# Reading a binding surface, one side chain at a time

The surface this binder covers is a patch of strands edged by loops, on a DUF3168 domain-containing protein from Coriobacteriia. It mixes hydrophobic and aromatic side chains with charged ones. A 66-residue minibinder lies across it, making contact mainly through its second and fourth helices.

Target sequence: MPRAVQRLSLAVFLGCLIDAIEQGTGTKCYDSPENRASPLYSVELQNTQPENTKTMYIDAISVWVHCISEPVRPYSNAKVLGMIQRLEQALADGFELPEPFSLYRTTFDGVQTLKKDETDEGHAIVGVTFRVCYGLRVK

Starting binder: SRAERLYAALSPRHQRQARPLARIVRYNFGDDGAAEYLELFAEEVAANPDRPDLDERALERFLDRQ

In silico complex, binder last:
């Protein structure tokens, strides 16, 4: 009987991601933007899908990162665009996951939306897919 | 350790490429396994340093030898 390979807890993954964003950008990151002062990041899990390779068990975890910039007058996208750049820099080299899990690949799926909110805050959503290895496929 | 020395000898670019799978191999096969993996990775670098899949190629070779 083959034993099911244990997958990474999504709660643990999101906690690690939140910490990585905060450490890399210097800006607070939450799992919900409700009643939070800008500037902030907020993570929103979109889906997970298996993407196993010949040698690895892989979960692809797709996330939307909300970038909400401080209000500015007159309004400009400059603040929220800067937040996007810092997010990409913060995540470019990956981050640590607890053993035995490892972040194998990070893919920036691009800016999904960018708009001004009614409070003159910039609001961008950046898609990011994280490919997590949770085991090796050995014979 | 030998694994640490082999890793340190790689360029920063190749260190980033090797690191995820080197960590996984170390977890499953110990420091000796990680060193063997990194030797294979270095061979792949020497053959074609600009391939995007050097880490996967080295992993397949490593697992075949186990």
């Amino acid at each position: 009987m083959p034993r099911a390979v244990q997958r990474l807890s999504l709660a643990v993954f999101l906690g690690c991601l939140i910490d990585a964003i905060e450490q890399g950008t210097g800006t607070k990151c939450y799992d919900s933007p409700e009643n939070r002062a800008s500037p902030l990041y907020s993570v929103e899990l979109q889906n997970t899908q298996p993407e196993n390779t010949k040698t690895m068990y892989i979960d692809a975890i797709s996330v939307w990162v909300h970038c909400i910039s401080e209000p500015v007058r007159p309004y400009s996208n400059a603040k929220v665009l800067g937040m996007i750049q810092r997010l990409e820099q913060a995540l470019a080299d990956g981050f640590e996951l607890p053993e035995p899990f490892s972040l194998y690949r990070t893919t920036f799926d691009g800016v999904q939306t960018l708009k001004k909110d009614e409070t003159d805050e910039g609001h961008a959503i950046v898609g990011v897919t994280f490919r997590v290895c949770y085991g090796l496929r050995v014979k | 350790s030998r694994a640490e020395r082999l890793y340190a000898a790689l360029s920063p670019r190749h260190q980033r490429q090797a690191r995820p799978l080197a960590r996984i191999v170390r977890y499953n096969f110990g420091d000796d396994g990680a060193a063997e993996y990194l030797e294979l990775f270095a061979e792949e670098v020497a053959a074609n340093p600009d391939r995007p899949d050097l880490d996967e190629r080295a992993l397949e070779r490593f697992l075949d030898r186990q």

All the structures and outcomes here are computed, and none comes from an experiment. Each mutant carries one substitution in the binder and is compared with the parent, the best design up to that point.

## 1. What does p.Leu21Phe do in helix 2?

Result: computed binding holds level, so the parent stays. Phenylalanine rests against the target's Met56 and Tyr104, just as leucine does. Elsewhere, binder Arg19 gains a salt bridge to target Glu96, and binder Glu56 trades its hydrogen bond to Tyr104 for a salt bridge to target Arg105. This hydrophobic spot appears to have room for a ring without rewarding it.

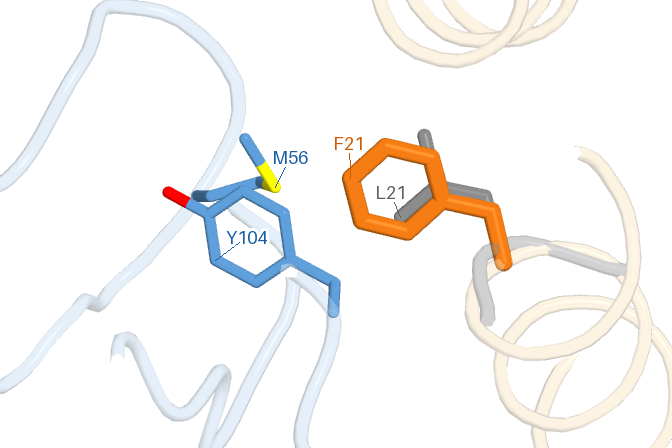
Binder p.Leu21Phe beside target Met56 and Tyr104, with the old side chain in gray, the new one in orange and target residues in blue. Throughout, dashed lines are the polar contacts of just the one model drawn; some don't hold up in repeat predictions, and the text doesn't count them.

## 2. How does p.Glu60Gln play out in helix 4?

Result: there is no real change in computed binding, and Glu60 is kept. The glutamate touches target Lys54 and Thr55 and forms a salt bridge with the lysine. Glutamine, similar in shape but neutral, retains only Thr55. That charge pair seems to contribute little.

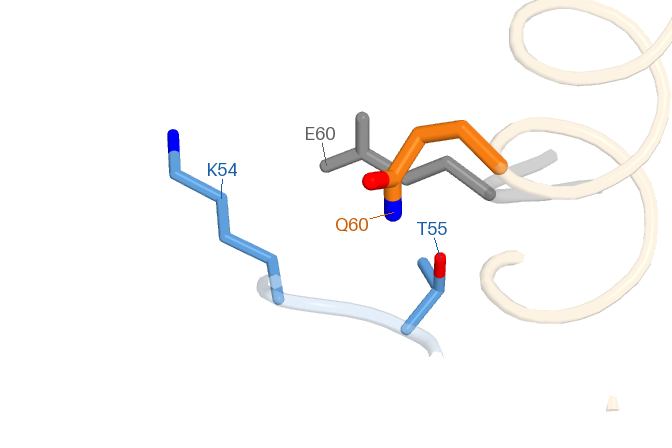
Binder p.Glu60Gln with target Lys54 and Thr55.

## 3. What comes of p.Asn28Tyr in helix 2?

Result: computed binding goes up, and this mutant becomes the parent. Asparagine lies against target Leu136, while tyrosine covers Leu136 and also reaches target Pro100. A broad aromatic ring is probably a better partner for these nonpolar loop residues than a small polar amide.

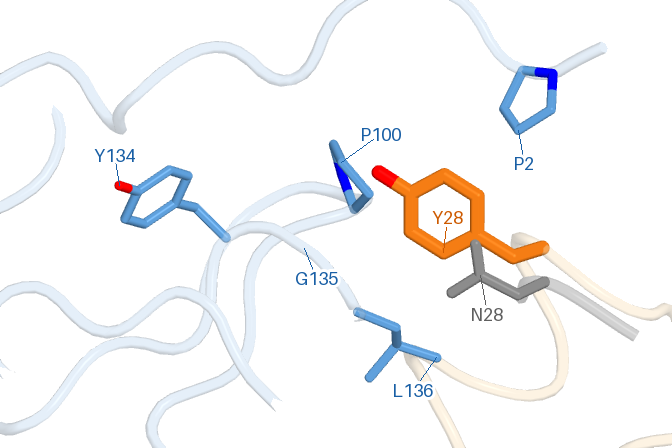
Binder p.Asn28Tyr among target Pro100, Tyr134, Gly135 and Leu136.

## 4. What happens with p.Arg23Met in helix 2?

Result: computed binding goes down, so Arg23 stays. In the parent, the arginine hydrogen-bonds to the backbone of target Leu97 and Phe101. Methionine has no side-chain donor to offer and finds no lasting contact. The likely cost is the loss of a polar tether to that loop.

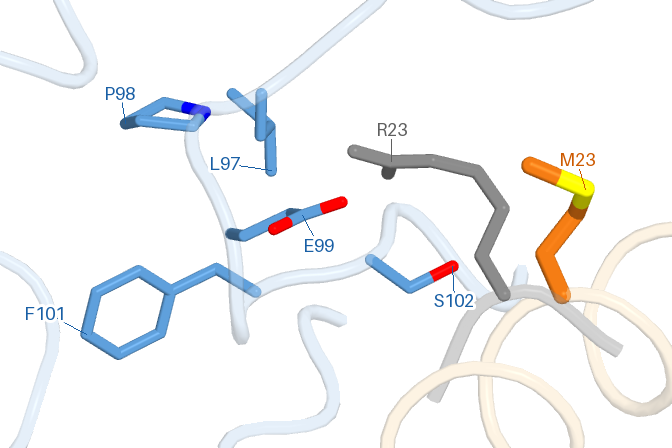
Binder p.Arg23Met near the target loop from Leu97 to Phe101.

## 5. How does the helix 4 substitution p.Asp55Met fare?

Result: computed binding goes down sharply, and the mutant is dropped. Aspartate forms a salt bridge with target Arg105, whereas methionine leans on target Tyr104. Binder Glu56 picks up a bridge to Arg105, but binder Pro52 loses its backbone hydrogen bond to that arginine. Neither new contact appears to replace the original polar arrangement.

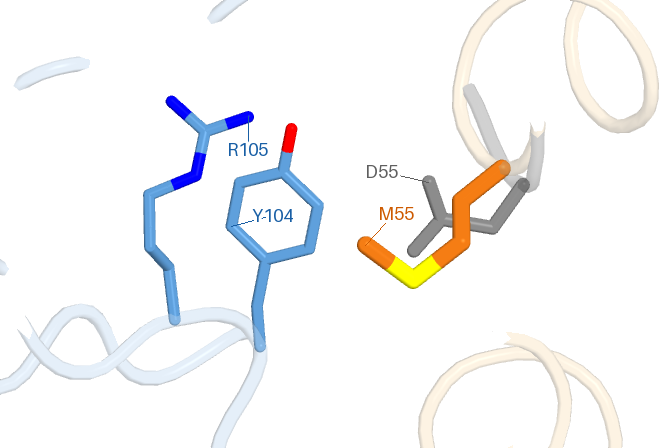
Binder p.Asp55Met with target Tyr104 and Arg105.

## 6. What does p.Tyr27Leu do in helix 2?

Result: computed binding is essentially unchanged, leaving Tyr27 in place. Both side chains sit against target Glu99 and Pro100. Around them, gains and losses may cancel: binder Tyr28 adds a hydrogen bond to the Pro100 backbone, while binder Pro20 and Pro52 lose their backbone hydrogen bonds to target Ser102 and Arg105, respectively.

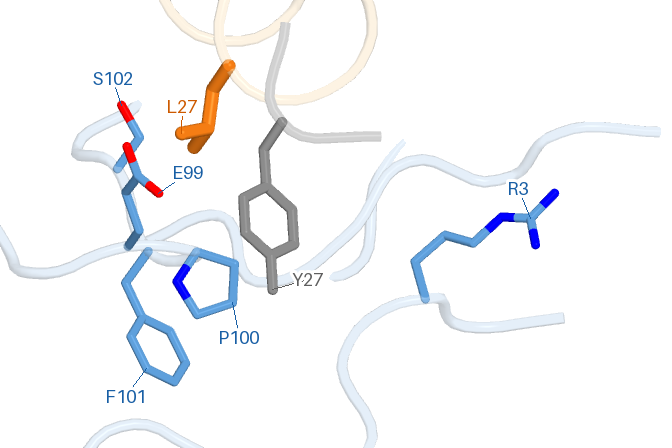
Binder p.Tyr27Leu beside target Glu99, Pro100 and Phe101.

## 7. What follows from p.Glu56Met in helix 4?

Result: down goes computed binding, and the parent is retained. The glutamate touches target Tyr104 and hydrogen-bonds to it. Methionine gives up that bond and spreads across the target's Thr53, Met56 and Tyr104, while binder Glu60 slips off target Thr55. Wider contact does not help here, perhaps because the site prefers a polar group.

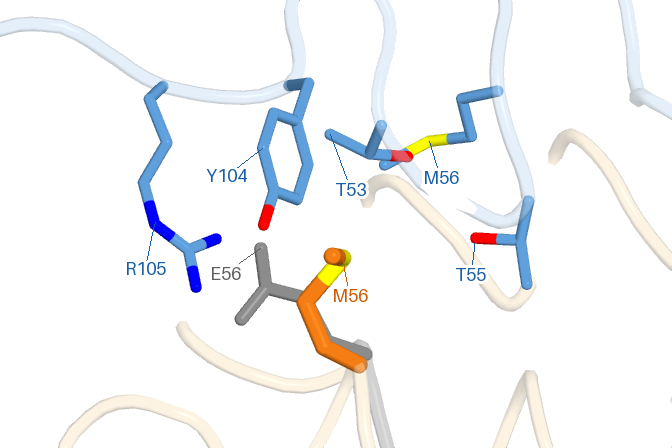
Binder p.Glu56Met with the target's Thr53, Met56 and Tyr104.

## 8. How does the interface respond to p.Leu59Gln in helix 4?

Result: computed binding goes down steeply, and Leu59 stays. Leucine nestles among target Thr55, Met56 and Leu136. With glutamine, the binder cannot be placed reliably, so there are no new contacts to read. A polar amide plausibly disrupts a hydrophobic anchor that helps seat this helix.

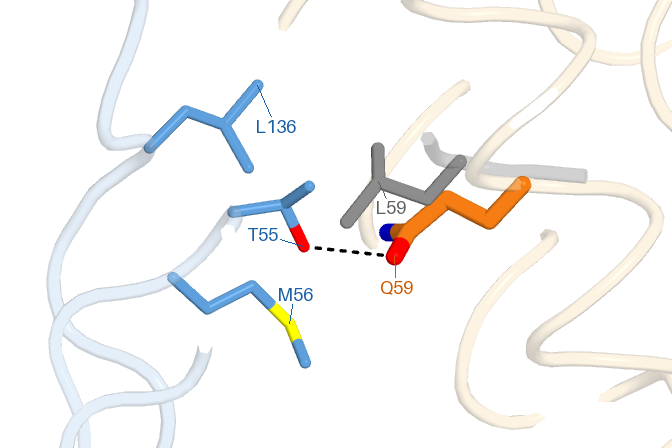
Binder p.Leu59Gln with target Thr55, Met56 and Leu136.

## 9. What is the effect of p.Ile24Leu in helix 2?

Result: the swap sends computed binding down and is not carried forward. Isoleucine and leucine both touch target Cys133 and Leu136, so the contacts do not explain the loss. The two isomers branch at different carbons, which suggests that shape matters here.

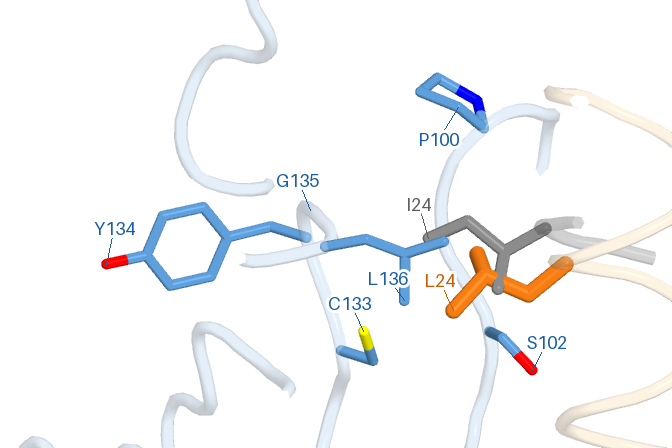
Binder p.Ile24Leu near target Ser102, Cys133 and Leu136.

## 10. What does p.Gln17Arg do in helix 2?

Result: computed binding goes up, and Arg17 joins Tyr28 in the new parent. Glutamine has no persistent contact with the target. The arginine lies against target Arg105, bringing two positive charges close together. Arginines can stack their flat guanidinium groups, and the acidic binder Asp55, also paired with Arg105, may soften the repulsion, though that explanation is tentative.

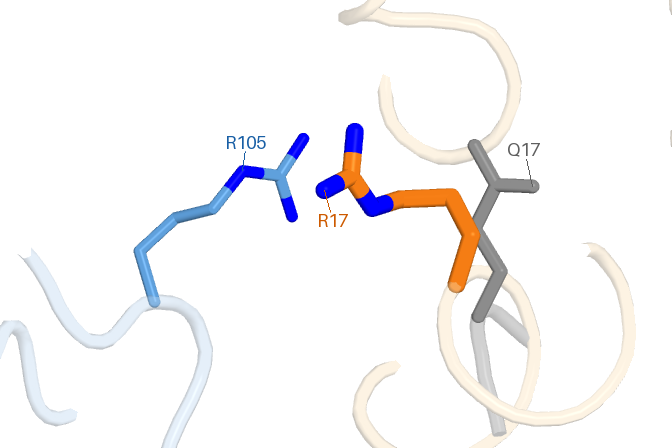
Binder p.Gln17Arg beside target Arg105.

## 11. How does p.Tyr27Leu fare in the parent that carries Arg17?

Result: this time computed binding goes down by a large margin, so Tyr27 remains. Leucine again keeps the contacts with target Glu99 and Pro100. Farther along the helix, binder Arg16 loses target Asp93, which binder Arg19 takes over, and Arg17 no longer rests on target Arg105.

The substitution is neutral in mutant 6, whose parent differs only at position 17. It may therefore be disturbing the helix placement that Arg17 relies on.

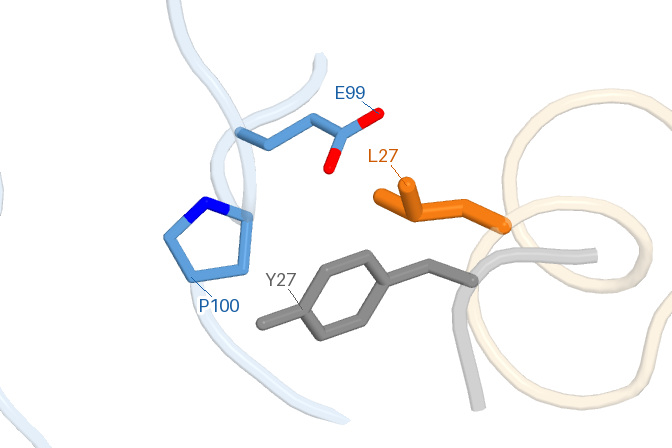
Binder p.Tyr27Leu with target Glu99 and Pro100.

## 12. What happens with p.Glu56Leu in helix 4?

Result: computed binding goes a long way down, and Glu56 is kept. Leucine touches target Tyr104 but cannot hydrogen-bond to it as glutamate does. Added contact between binder Glu60 and target Lys54 does not rescue it. Together with mutant 7, this points to a preference for a polar side chain, although mutant 1 loses that particular hydrogen bond at no net cost.

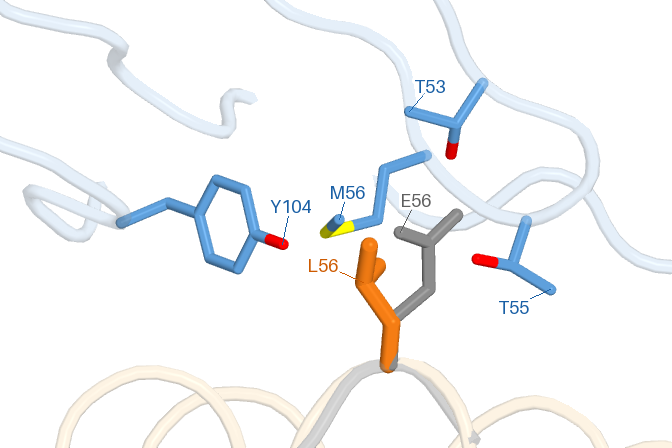
Binder p.Glu56Leu with the target's Thr53, Thr55, Met56 and Tyr104.

## 13. What comes of p.Pro49Leu, in the loop before helix 4?

Result: computed binding goes down heavily, and the proline stays. Pro49 makes no regular contact with the target, yet the leucine mutant has no dependable predicted binding position. Contacts cannot account for this. Proline restricts the backbone, so it may shape the loop that presents binder Pro52 and helix 4.

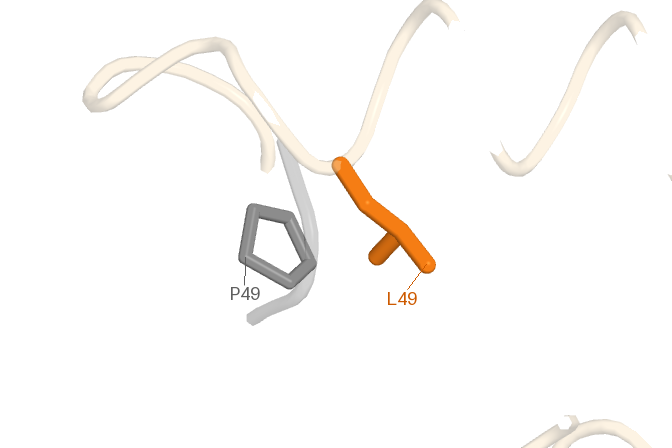
Binder p.Pro49Leu, with the mutant overlaid on the parent's pose and no target residue near enough to draw.

## 14. What is the effect of p.Ile24Met in helix 2?

Result: up goes computed binding, and Met24 enters the parent alongside Arg17 and Tyr28. Isoleucine touches target Ser102, Cys133 and Leu136. Methionine keeps these and extends to target Phe101 and Gly135. Its flexible, unbranched chain probably follows this surface more closely than either isoleucine or leucine can.

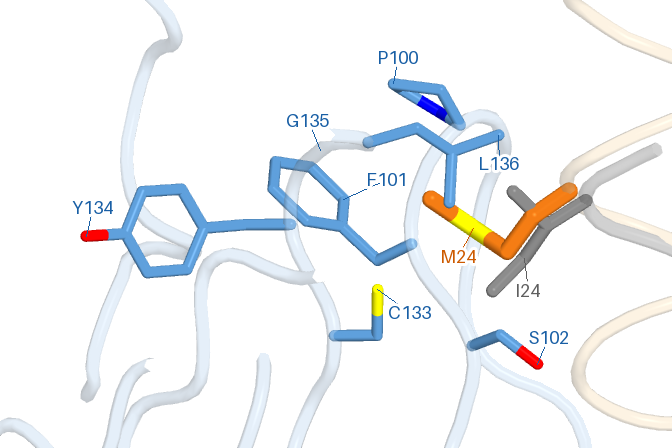
Binder p.Ile24Met among target Phe101, Ser102, Cys133, Gly135 and Leu136.

## 15. How does the helix 2 substitution p.Leu21Asn fare?

Result: computed binding goes down substantially, so Leu21 is retained. Leucine sits firmly on target Met56 and Tyr104, which asparagine only grazes. Binder Met24 also loses target Phe101, and binder Pro52 loses its backbone hydrogen bond to target Arg105. Since phenylalanine is tolerated in mutant 1, the requirement seems to be hydrophobic bulk.

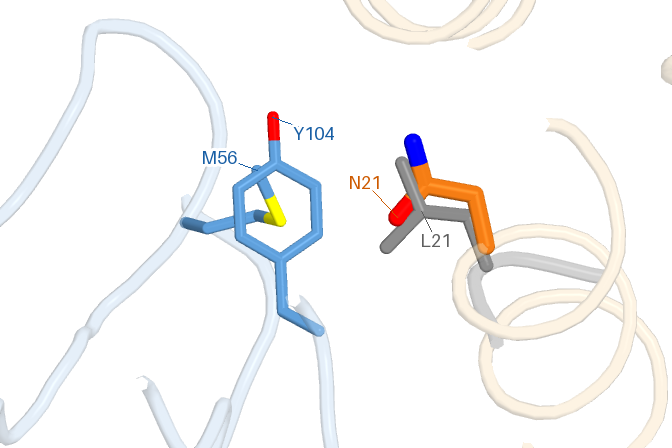
Binder p.Leu21Asn with target Met56 and Tyr104.

## 16. What does p.Tyr28Met do in helix 2?

Result: computed binding stays about where it is, and the parent keeps Tyr28. Both residues lie against target Leu136, though in the mutant binder Met24 loses touch with target Phe101 and Ser102. Read with mutant 3, this suggests that a sizeable nonpolar surface matters more at position 28 than the ring itself.

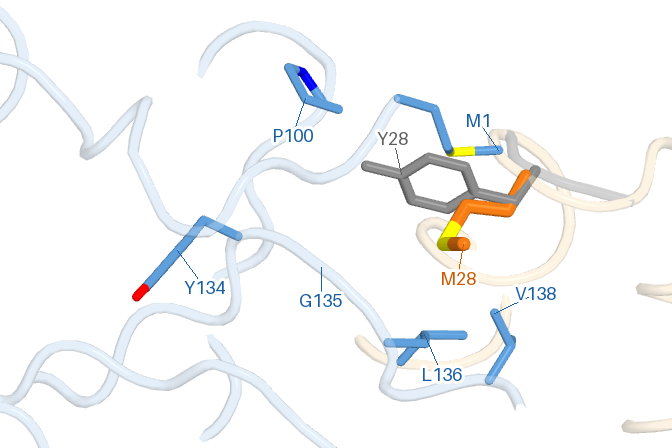
Binder p.Tyr28Met near target Pro100, Leu136 and Val138.

## 17. What follows from p.Met24Phe in helix 2?

Result: computed binding goes far down, and Met24 stays. Phenylalanine keeps target Cys133, Gly135 and Leu136, but exchanges Phe101 and Ser102 for Pro100 and Tyr134. Meanwhile, binder Pro20 comes off target Tyr104, and binder Tyr28 comes off Leu136. The rigid ring may wedge its neighbors away, reinforcing the idea that this site selects for shape.

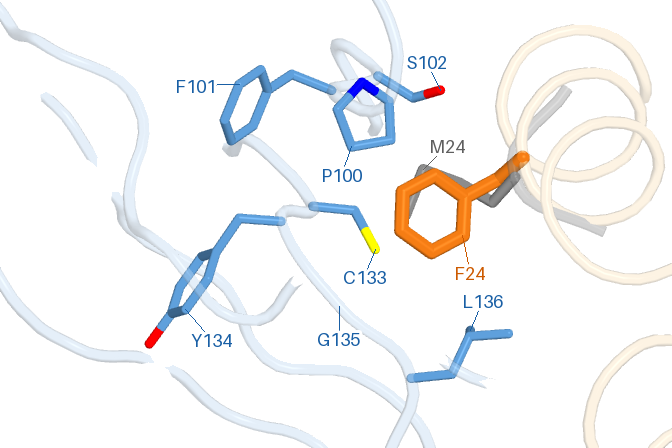
Binder p.Met24Phe with target Pro100 to Ser102 and Cys133 to Leu136.

## 18. How does p.Arg16Asn play out in helix 2?

Result: computed binding shows little difference, so Arg16 remains. Arginine touches target Asp93 and forms a salt bridge with it. Asparagine maintains the contact through a hydrogen bond. A neutral donor appears to serve about as well as a positive charge here.

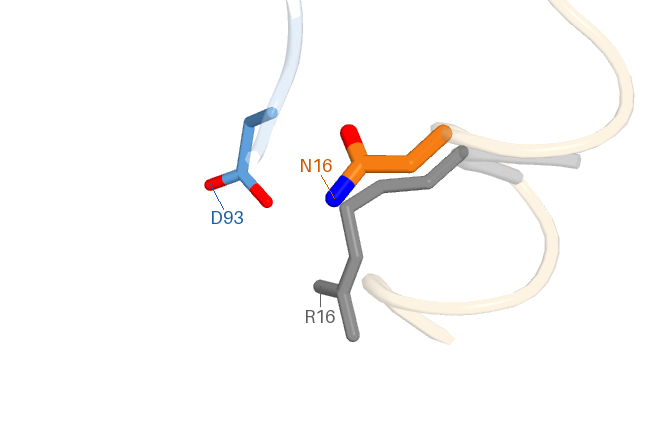
Binder p.Arg16Asn beside target Asp93.

## 19. What happens with p.Asp55Glu in helix 4?

Result: computed binding goes down, and Asp55 is kept. Both acids form a salt bridge with target Arg105, but glutamate is one carbon longer. In the mutant, binder Arg17 loses its packing against Arg105 and binder Met24 loses target Phe101, although binder Glu56 gains target Thr55. With mutant 5, this suggests that both charge and reach matter.

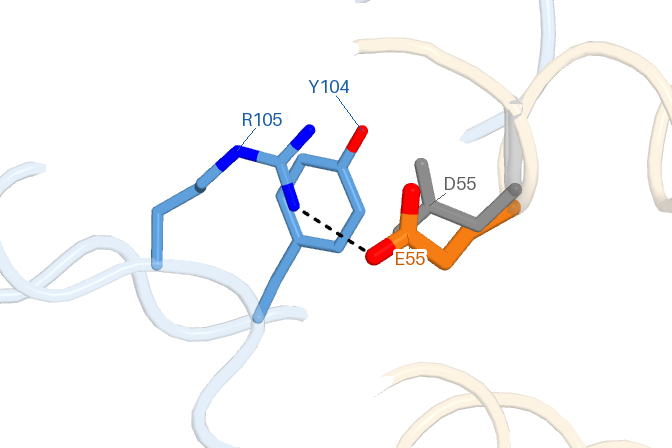
Binder p.Asp55Glu with target Tyr104 and Arg105.

## The final design

The best design is mutant 14, which carries p.Gln17Arg, p.Ile24Met and p.Asn28Tyr. Its computed binding is far above that of the starting binder, and its interface is predicted with confidence.

Final binder: SRAERLYAALSPRHQRRARPLARMVRYYFGDDGAAEYLELFAEEVAANPDRPDLDERALERFLDRQ

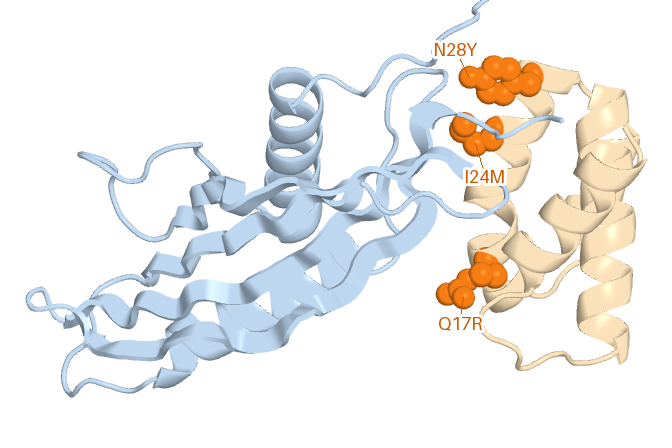
The whole final complex, with the target in pale blue, the binder in pale orange and the side chains that differ from the start as orange spheres.

## What this target wants from a binder

The predictions favor hydrophobic cover over the target's Met56, Tyr104, Cys133 and Leu136. In the binder, that means leucine or phenylalanine at position 21, leucine at 59, flexible methionine at 24, and a large side chain such as tyrosine or methionine at 28. Tyr27, against target Glu99 and Pro100, is worth keeping once Arg17 is present.

Around that patch, they favor specific polar residues. Target Arg105 is best met by the short acid Asp55, with Arg17 alongside. Binder Arg23 holds the backbone of the target's Leu97 loop, and binder position 56 prefers glutamate to either hydrophobic replacement. The salt bridges from binder positions 16 and 60 look negotiable, since neutral amides do about as well.

The changes to avoid, according to these predictions, are polar amides at binder positions 21 and 59, leucine or phenylalanine at 24, hydrophobic replacements at 23, 55 and 56, and a longer acid at 55. They also favor leaving Pro49 alone, even though it has no steady contact with the target.